# Designing a nanobody against a carrier domain-containing protein

Our target is a carrier domain-containing protein from Actinomycetes.

Here is its sequence: MKPDWNTVEIELLDNVFYAFDAEKVRASDDLPRDGMLDSLSIVAILESLIEATGQEEEAFDDAQATDFRNLGAIRELYERI

And here is the starting nanobody, numbered sequentially along the chain: QVQLQESGGGLVQAGGSLRLSCAASGRTFDILNNGWFRQAPGKEREFVAAITIVRDRTKYVDSVKGRFTISRDNSKNTVYLEMNSLKPEDTAVYYCGANQSLSGDYMTPDSIDYWGQGTQVTVSS

Structure prediction before any mutation:
Amino acid sequence: MKPDWNTVEIELLDNVFYAFDAEKVRASDDLPRDGMLDSLSIVAILESLIEATGQEEEAFDDAQATDFRNLGAIRELYERI
Amino acid sequence: QVQLQESGGGLVQAGGSLRLSCAASGRTFDILNNGWFRQAPGKEREFVAAITIVRDRTKYVDSVKGRFTISRDNSKNTVYLEMNSLKPEDTAVYYCGANQSLSGDYMTPDSIDYWGQGTQVTVSS
């Protein structure tokens, strides 16, 4: 069963963005520009989304780097899968 | 904007080895797949090898399997191509390329968003 976005967001803040103030992470419209996300963060986020959705990795094959630019973009990716 | 810069090309005798490097700078967040391509004079640019950021999946053109190894150092935003048992037919300009796709299955010249300027590899007999 697919958890609600709020559950997923908390897990991302705790497990991926743990080094940063959660309110700054939520407020950023461009996490990489703000120094809070890099390409390794994308791998960690993807693994969390795969576990949360129960999907295979291939379900995310159409995702692009820009789908991970901010929490809003990640939410949109999560909700369409 | 991403910039890619190749290095490590040169002249080598058949059977020799070279290591190419491709250093990425700028918005490296936009790079999820990296690949090496090569172009001999009068030929089209062809795929050589690719590596994805997710699970470091690798693919190779058949003619280089067992001789070339692609690898990535994420801490340096650098991709390498270790070339062993080089043959004269490997002579070409080698380009690194990158795209924003999560899957490496479409590493073709048409799918590349960012190209380096190329480095010459010449293998003498």

Every structure and every effect on binding that we discuss is a computed prediction, not a measurement.

## Step 1: N34T/Q100E

We begin with N34T in the nanobody's CDR1 and Q100E in its CDR3. This variant is predicted to bind less strongly than its parent, meaning the best design so far. One amide becomes a small alcohol and the other an acid, but neither design can be placed reliably on the target, so we have no contacts to explain the loss.

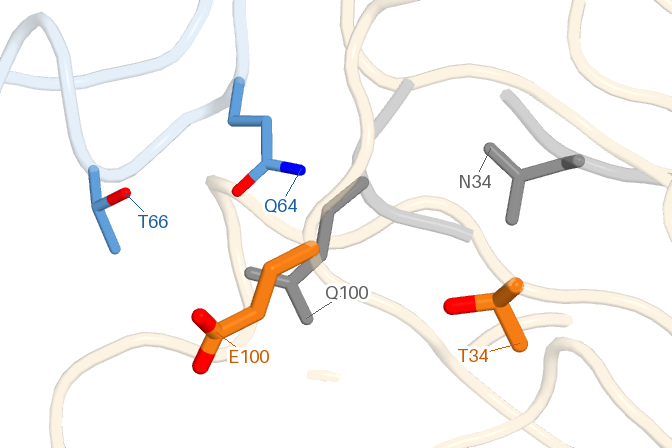
Q100E and N34T with target Q64 and T66, showing old side chains in gray, new ones in orange and target residues in blue. Here and below, any dashes link polar atoms that lie close in one sampled model; the text counts only contacts that most of the models share.

## Step 2: F29I/L32F

Next we examine F29I/L32F, and the computed result is a loss relative to the parent. Together these mutations move an aromatic ring along CDR1 while keeping both positions hydrophobic. The binding mode remains uncertain, and we keep the starting sequence.

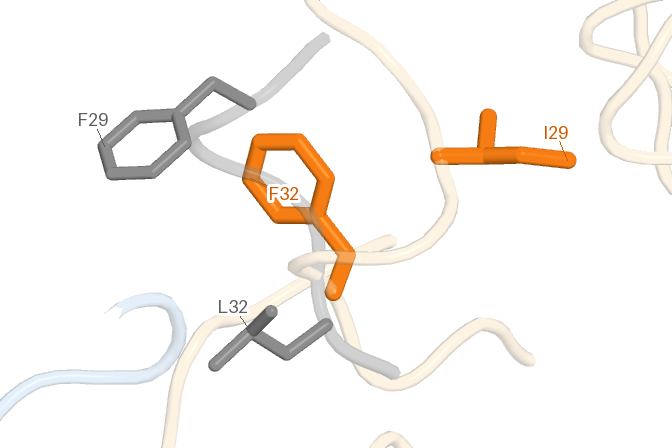
F29I and L32F, with the old binder laid onto the new pose and no target residue near enough to draw.

## Step 3: L32N

For L32N, the model expects binding to fall. Asparagine is about the size of leucine but polar, so perhaps hydrophobic character matters at this CDR1 position. Without a trustworthy complex, that is only a guess.

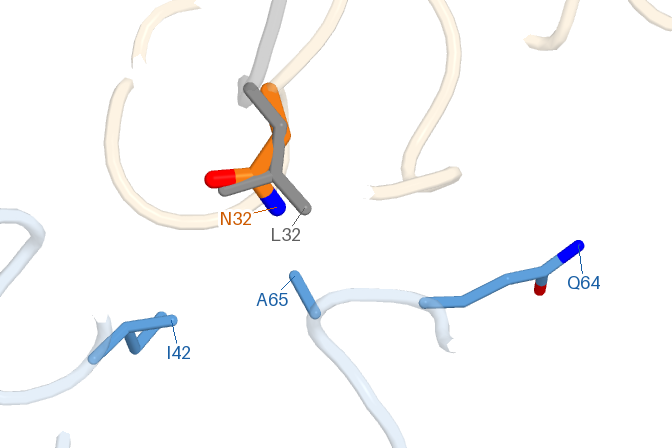
L32N with target I42, Q64 and A65.

## Step 4: R27N

The predicted effect of R27N on binding is roughly neutral. CDR1 gives up a positive charge, and the nanobody has no well-defined placement with or without it. The starting design remains our parent.

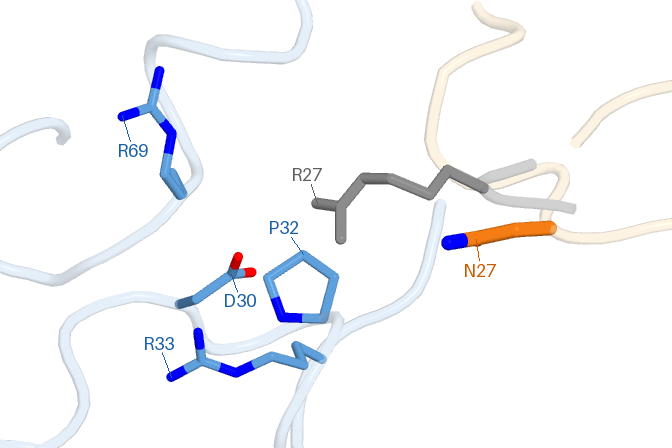
R27N with target D30, P32, R33 and R69.

## Step 5: F29T/D56R

Now take F29T in CDR1 together with D56R in CDR2. This variant is predicted to bind far more strongly, and it becomes the parent.

For the first time we have an interface we can read. The nanobody's T29 nestles against target P32, L37, D38 and I42, while its R56 makes no consistent contact. A small side chain with both a methyl and a hydroxyl plausibly suits that mixed hydrophobic and acidic patch. It is tempting to credit the threonine, but the mutations arrive together, and we carry both forward.

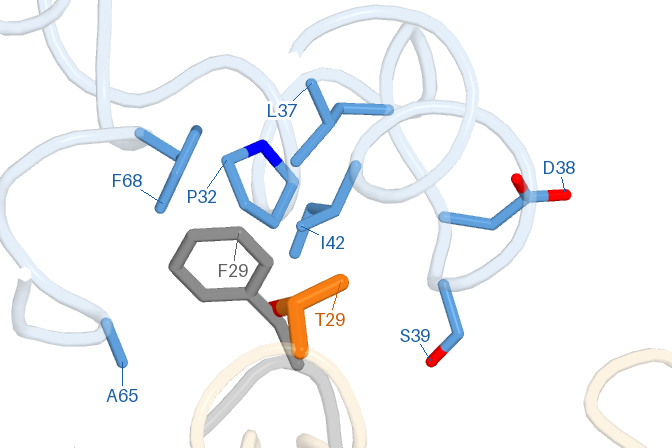
F29T with target P32, L37, D38, I42 and nearby residues.

## Step 6: D30L/S103D

When we examine D30L/S103D, the result is a large predicted loss, and the complex is no longer well defined.

In the parent, the nanobody's D30 in CDR1 only grazes target A65. Its S103 in CDR3 rests against target D61, and their backbones share a hydrogen bond. An aspartate there would put one negative charge beside another, so repulsion is a reasonable suspect, though D30L may contribute too.

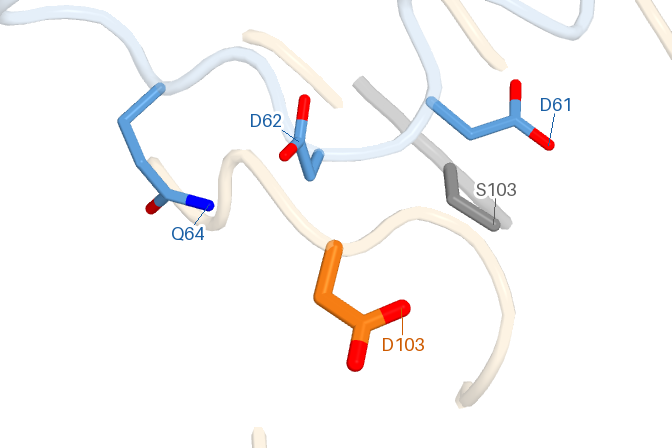
S103D, laid onto the earlier design's pose, with target D61, D62 and Q64.

## Step 7: V54L

For V54L, the model expects binding to rise. In the parent, this CDR2 valine lies against V43 and L46 on a target helix. Leucine keeps those contacts and also reaches target E57. The likely benefit is that an extra carbon covers more surface while preserving the hydrophobic match. L54 joins the parent.

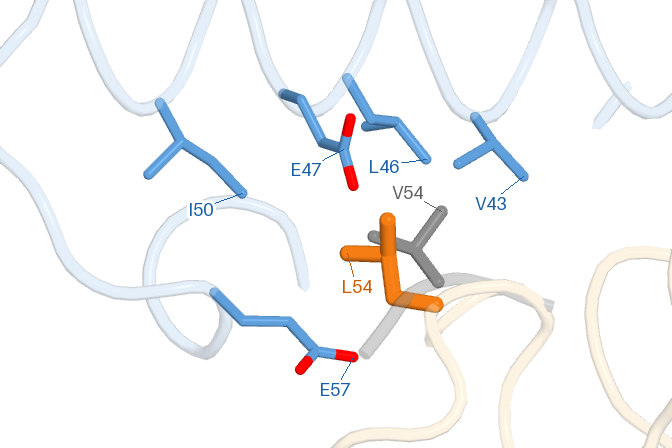
V54L with target V43, L46, E47, I50 and E57.

## Step 8: T29F/Q100P

The computed effect of T29F/Q100P is detrimental. Back at position 29, phenylalanine touches only target P32, giving up L37, D38 and I42. Proline at 100 keeps the backbone hydrogen bond to target A65 but loses glutamine's packing there.

The disturbance spreads, too. The nanobody's R27 loses its salt bridge to target D30 and its contact with P32, and its S101 loses a hydrogen bond to target Q64. The ring may be too bulky for the threonine's site, although this step alone cannot separate the mutations.

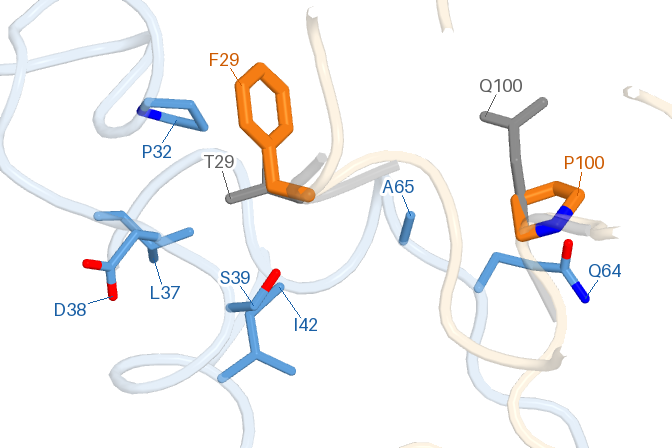
T29F and Q100P with target residues including P32, L37, D38, I42 and A65.

## Step 9: T29K

The T29K variant is predicted to bind far less strongly, and the model can no longer place it with any certainty. You might expect lysine to pair with target D38. But the threonine also sits against target P32, L37 and I42, and a long, charged side chain is probably hard to accommodate among them.

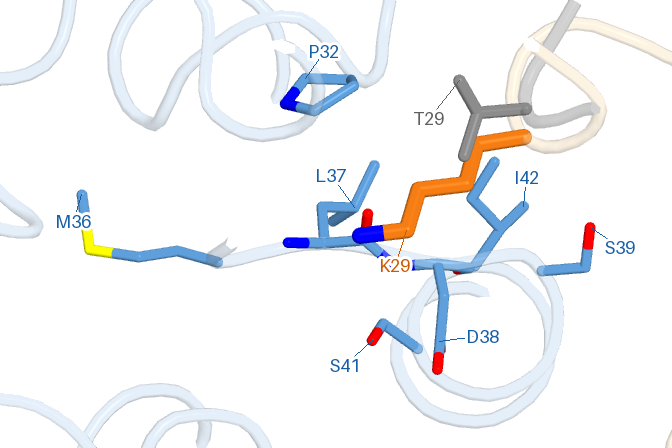
T29K, laid onto the earlier design's pose, with target residues including P32, L37, D38 and I42.

## Step 10: R27G/S101L

We turn to R27G/S101L, and the modelled result is a loss relative to the parent. Glycine at 27 removes the salt bridge to target D30 and the contact with target P32. In CDR3, leucine at 101 still touches target Q64, but without serine's hydrogen bond. Each mutation gives up a polar interaction, and either could account for the decline.

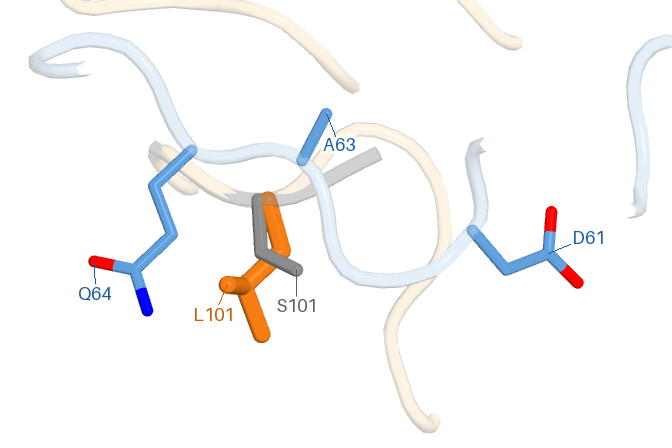
S101L with target D61, A63 and Q64.

## Step 11: T29V

For T29V, the model expects binding to fall sharply. Notice how small the change is: a methyl replaces a hydroxyl, and valine still touches target P32, L37, D38 and I42.

The differences appear over in CDR2. The nanobody's T52 loses its hydrogen bond to target E57, I53 leaves target I42, and L54 trades target V43 for E47. Its R55 gains salt bridges to target E47 and E57, which evidently do not compensate. Threonine's hydroxyl may help seat the whole nanobody, though the contacts at position 29 do not tell us how.

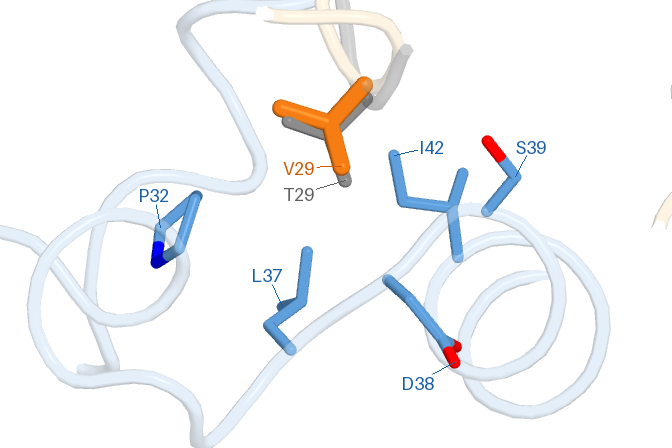
T29V with target P32, L37, D38, S39 and I42.

## Step 12: R55G/T108G

The predicted effect of R55G/T108G is favorable, and both glycines pass into the parent. Neither position 55 in CDR2 nor position 108 in CDR3 holds a lasting contact with the target, before or after, so direct contacts do not explain the gain.

What we do see is that the nanobody's L32 now reaches target F68. Glycine may let the loops settle differently, but we cannot say which mutation matters.

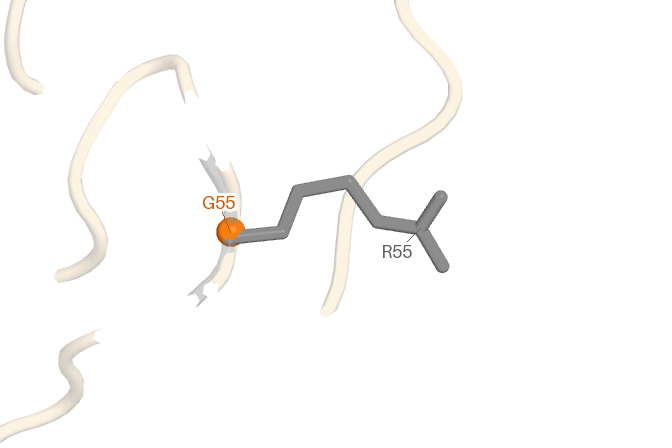
R55G, with no target residue near enough to draw.

## Step 13: T29L/L32A

The T29L/L32A variant is expected to bind much less strongly. Leucine at 29 keeps the threonine's neighbors and adds target S39. Meanwhile position 32, where leucine lies against target I42, Q64, A65 and F68, shrinks to an alanine that just brushes A65.

Other contacts shuffle as well: the nanobody's I53 loses target V43, for example, while its S75 picks up target L40. Emptying a largely hydrophobic site is a plausible cost, but so is replacing T29, as we have already seen.

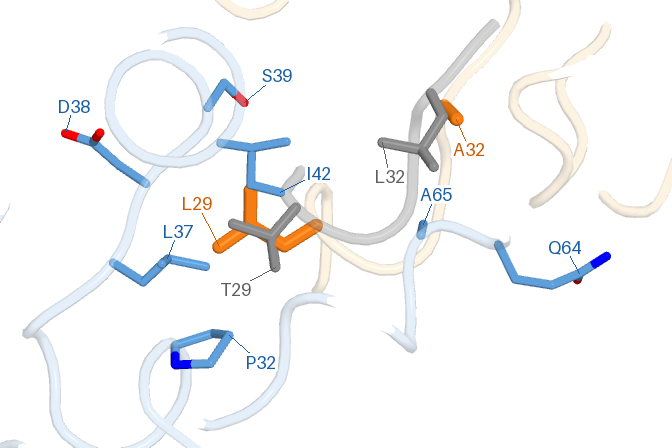
T29L and L32A with target residues including P32, S39, I42, Q64 and A65.

## Step 14: L32Y/L54R

With L32Y/L54R, the computed result is a large loss against the parent, and no dependable binding mode survives. In the parent, both leucines cover hydrophobic surface, L32 at target I42 and F68, and L54 at target V43 and L46. Tyrosine may be too large for the first site, and arginine may bury a charge at the second, even with target E57 nearby. Either could be enough.

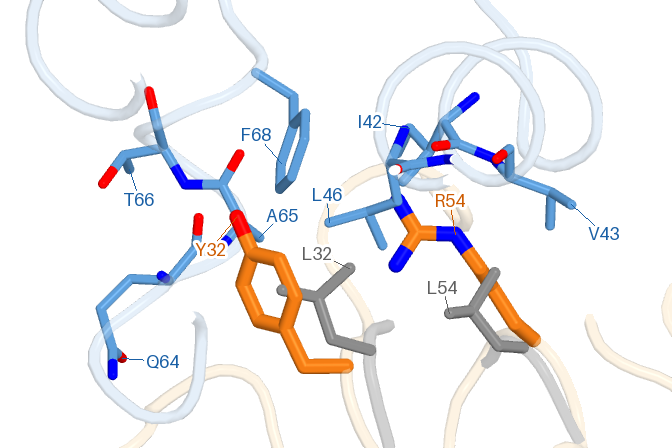
L32Y and L54R, laid onto the earlier design's pose, with target residues including I42, V43, L46 and F68.

## Step 15: T52S/L102G

For T52S/L102G, the model expects binding to drop steeply. Serine at 52 preserves the hydrogen bond to target E57. Glycine at 102, in CDR3, preserves the backbone hydrogen bond to target A63, but the leucine's packing against target L46 and F60 disappears.

Elsewhere the nanobody's R27 slips off target P32, and new contacts form with target S39, V43 and E57. The missing leucine is the likelier cause of the loss, although neither mutation is tried alone.

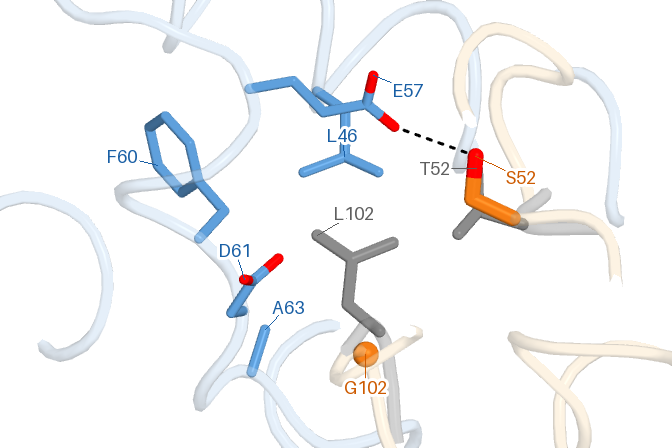
L102G and T52S with target L46, E57, F60, D61 and A63.

## Step 16: Q100P

On its own, Q100P has a roughly neutral predicted effect, and the parent keeps its glutamine. Proline again loses the packing against target A65 while retaining the backbone hydrogen bond, which suggests that this packing adds little. Think back to step 8: T29F now looks like the main source of that loss, although the parent has changed in between.

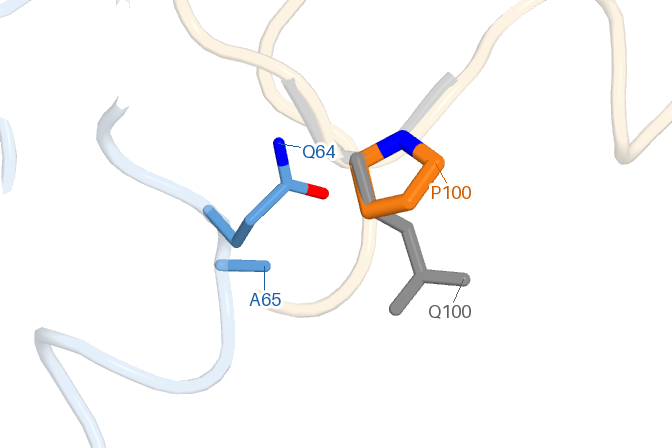
Q100P with target Q64 and A65.

## Step 17: R27V/Q100L

The R27V/Q100L variant is predicted to bind far more weakly. Leucine at 100 keeps both the backbone hydrogen bond and the packing with target A65. Valine at 27 escapes the like charge of target R69, but forfeits the salt bridge to target D30 and the contact with P32.

Together with step 10, this points toward R27, without isolating it. Replacing that arginine makes little difference in step 4, presumably because that parent has no settled interface for it to support.

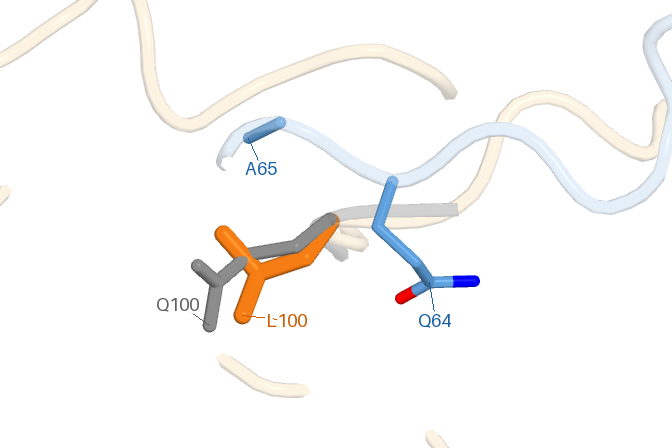
Q100L with target Q64 and A65.

## Step 18: Y106R

We examine Y106R, and the computed result is near parity with the parent. This CDR3 tyrosine has no stable partner on the target, and arginine only skims target D61. The charges are complementary, but no salt bridge forms, which may be why so little changes. We keep the tyrosine.

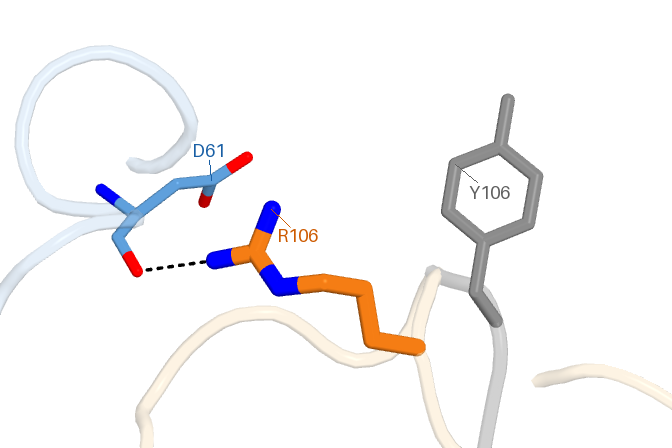
Y106R with target D61.

## What this target wants from a binder

Our best design is the one from step 12, which carries F29T/V54L/R55G/D56R/T108G. It is predicted to bind far better than the starting nanobody, and its interface is modelled with confidence.

Here is its sequence: QVQLQESGGGLVQAGGSLRLSCAASGRTTDILNNGWFRQAPGKEREFVAAITILGRRTKYVDSVKGRFTISRDNSKNTVYLEMNSLKPEDTAVYYCGANQSLSGDYMGPDSIDYWGQGTQVTVSS

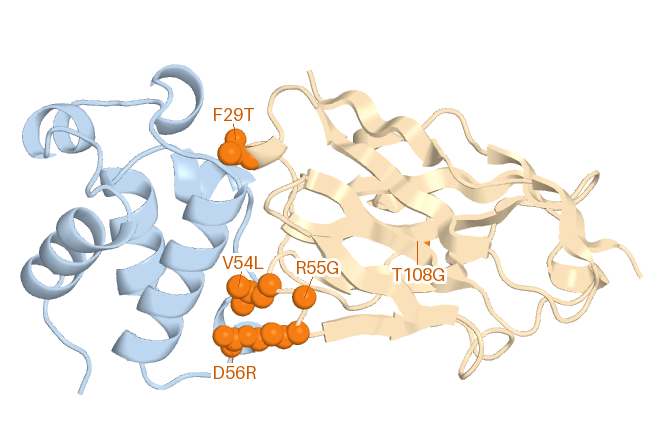
The whole final complex, with the target in pale blue, the binder in pale orange and the side chains that differ from the start as orange spheres.

So what do the predictions favor? First, they favor threonine at nanobody position 29, against target P32, L37, D38 and I42. Every variant that replaces it fares worse, even with the similarly shaped valine.

Second, they favor aliphatic side chains over the target's hydrophobic surface. The nanobody's L32 meets target I42 and F68, I53 meets I42 and V43, L54 meets V43 and L46, and L102 meets L46 and F60. The cleanest evidence is for leucine over valine at 54. The case for L32 and L102 rests largely on paired mutations, and I53 is never varied.

Third, they favor keeping the polar partners around that surface: the nanobody's R27 with target D30, T52 with E57, and S101 with Q64. The model also shows salt bridges from the nanobody's R57 to target E57 and D61, and a hydrogen bond from framework N77 to target S39, though no step tests those positions. CDR3 adds backbone hydrogen bonds to target A63 and A65, and position 100 tolerates proline. The glycines at 55 and 108 help as a pair, apparently indirectly.

Finally, the predictions argue against bulk or charge at 29, against shrinking the interface leucines or making them polar, and probably against more negative charge near target D61, where the nanobody's D105 already sits. And be wary of new contacts that come at the expense of established ones, because here that trade repeatedly goes with weaker predicted binding.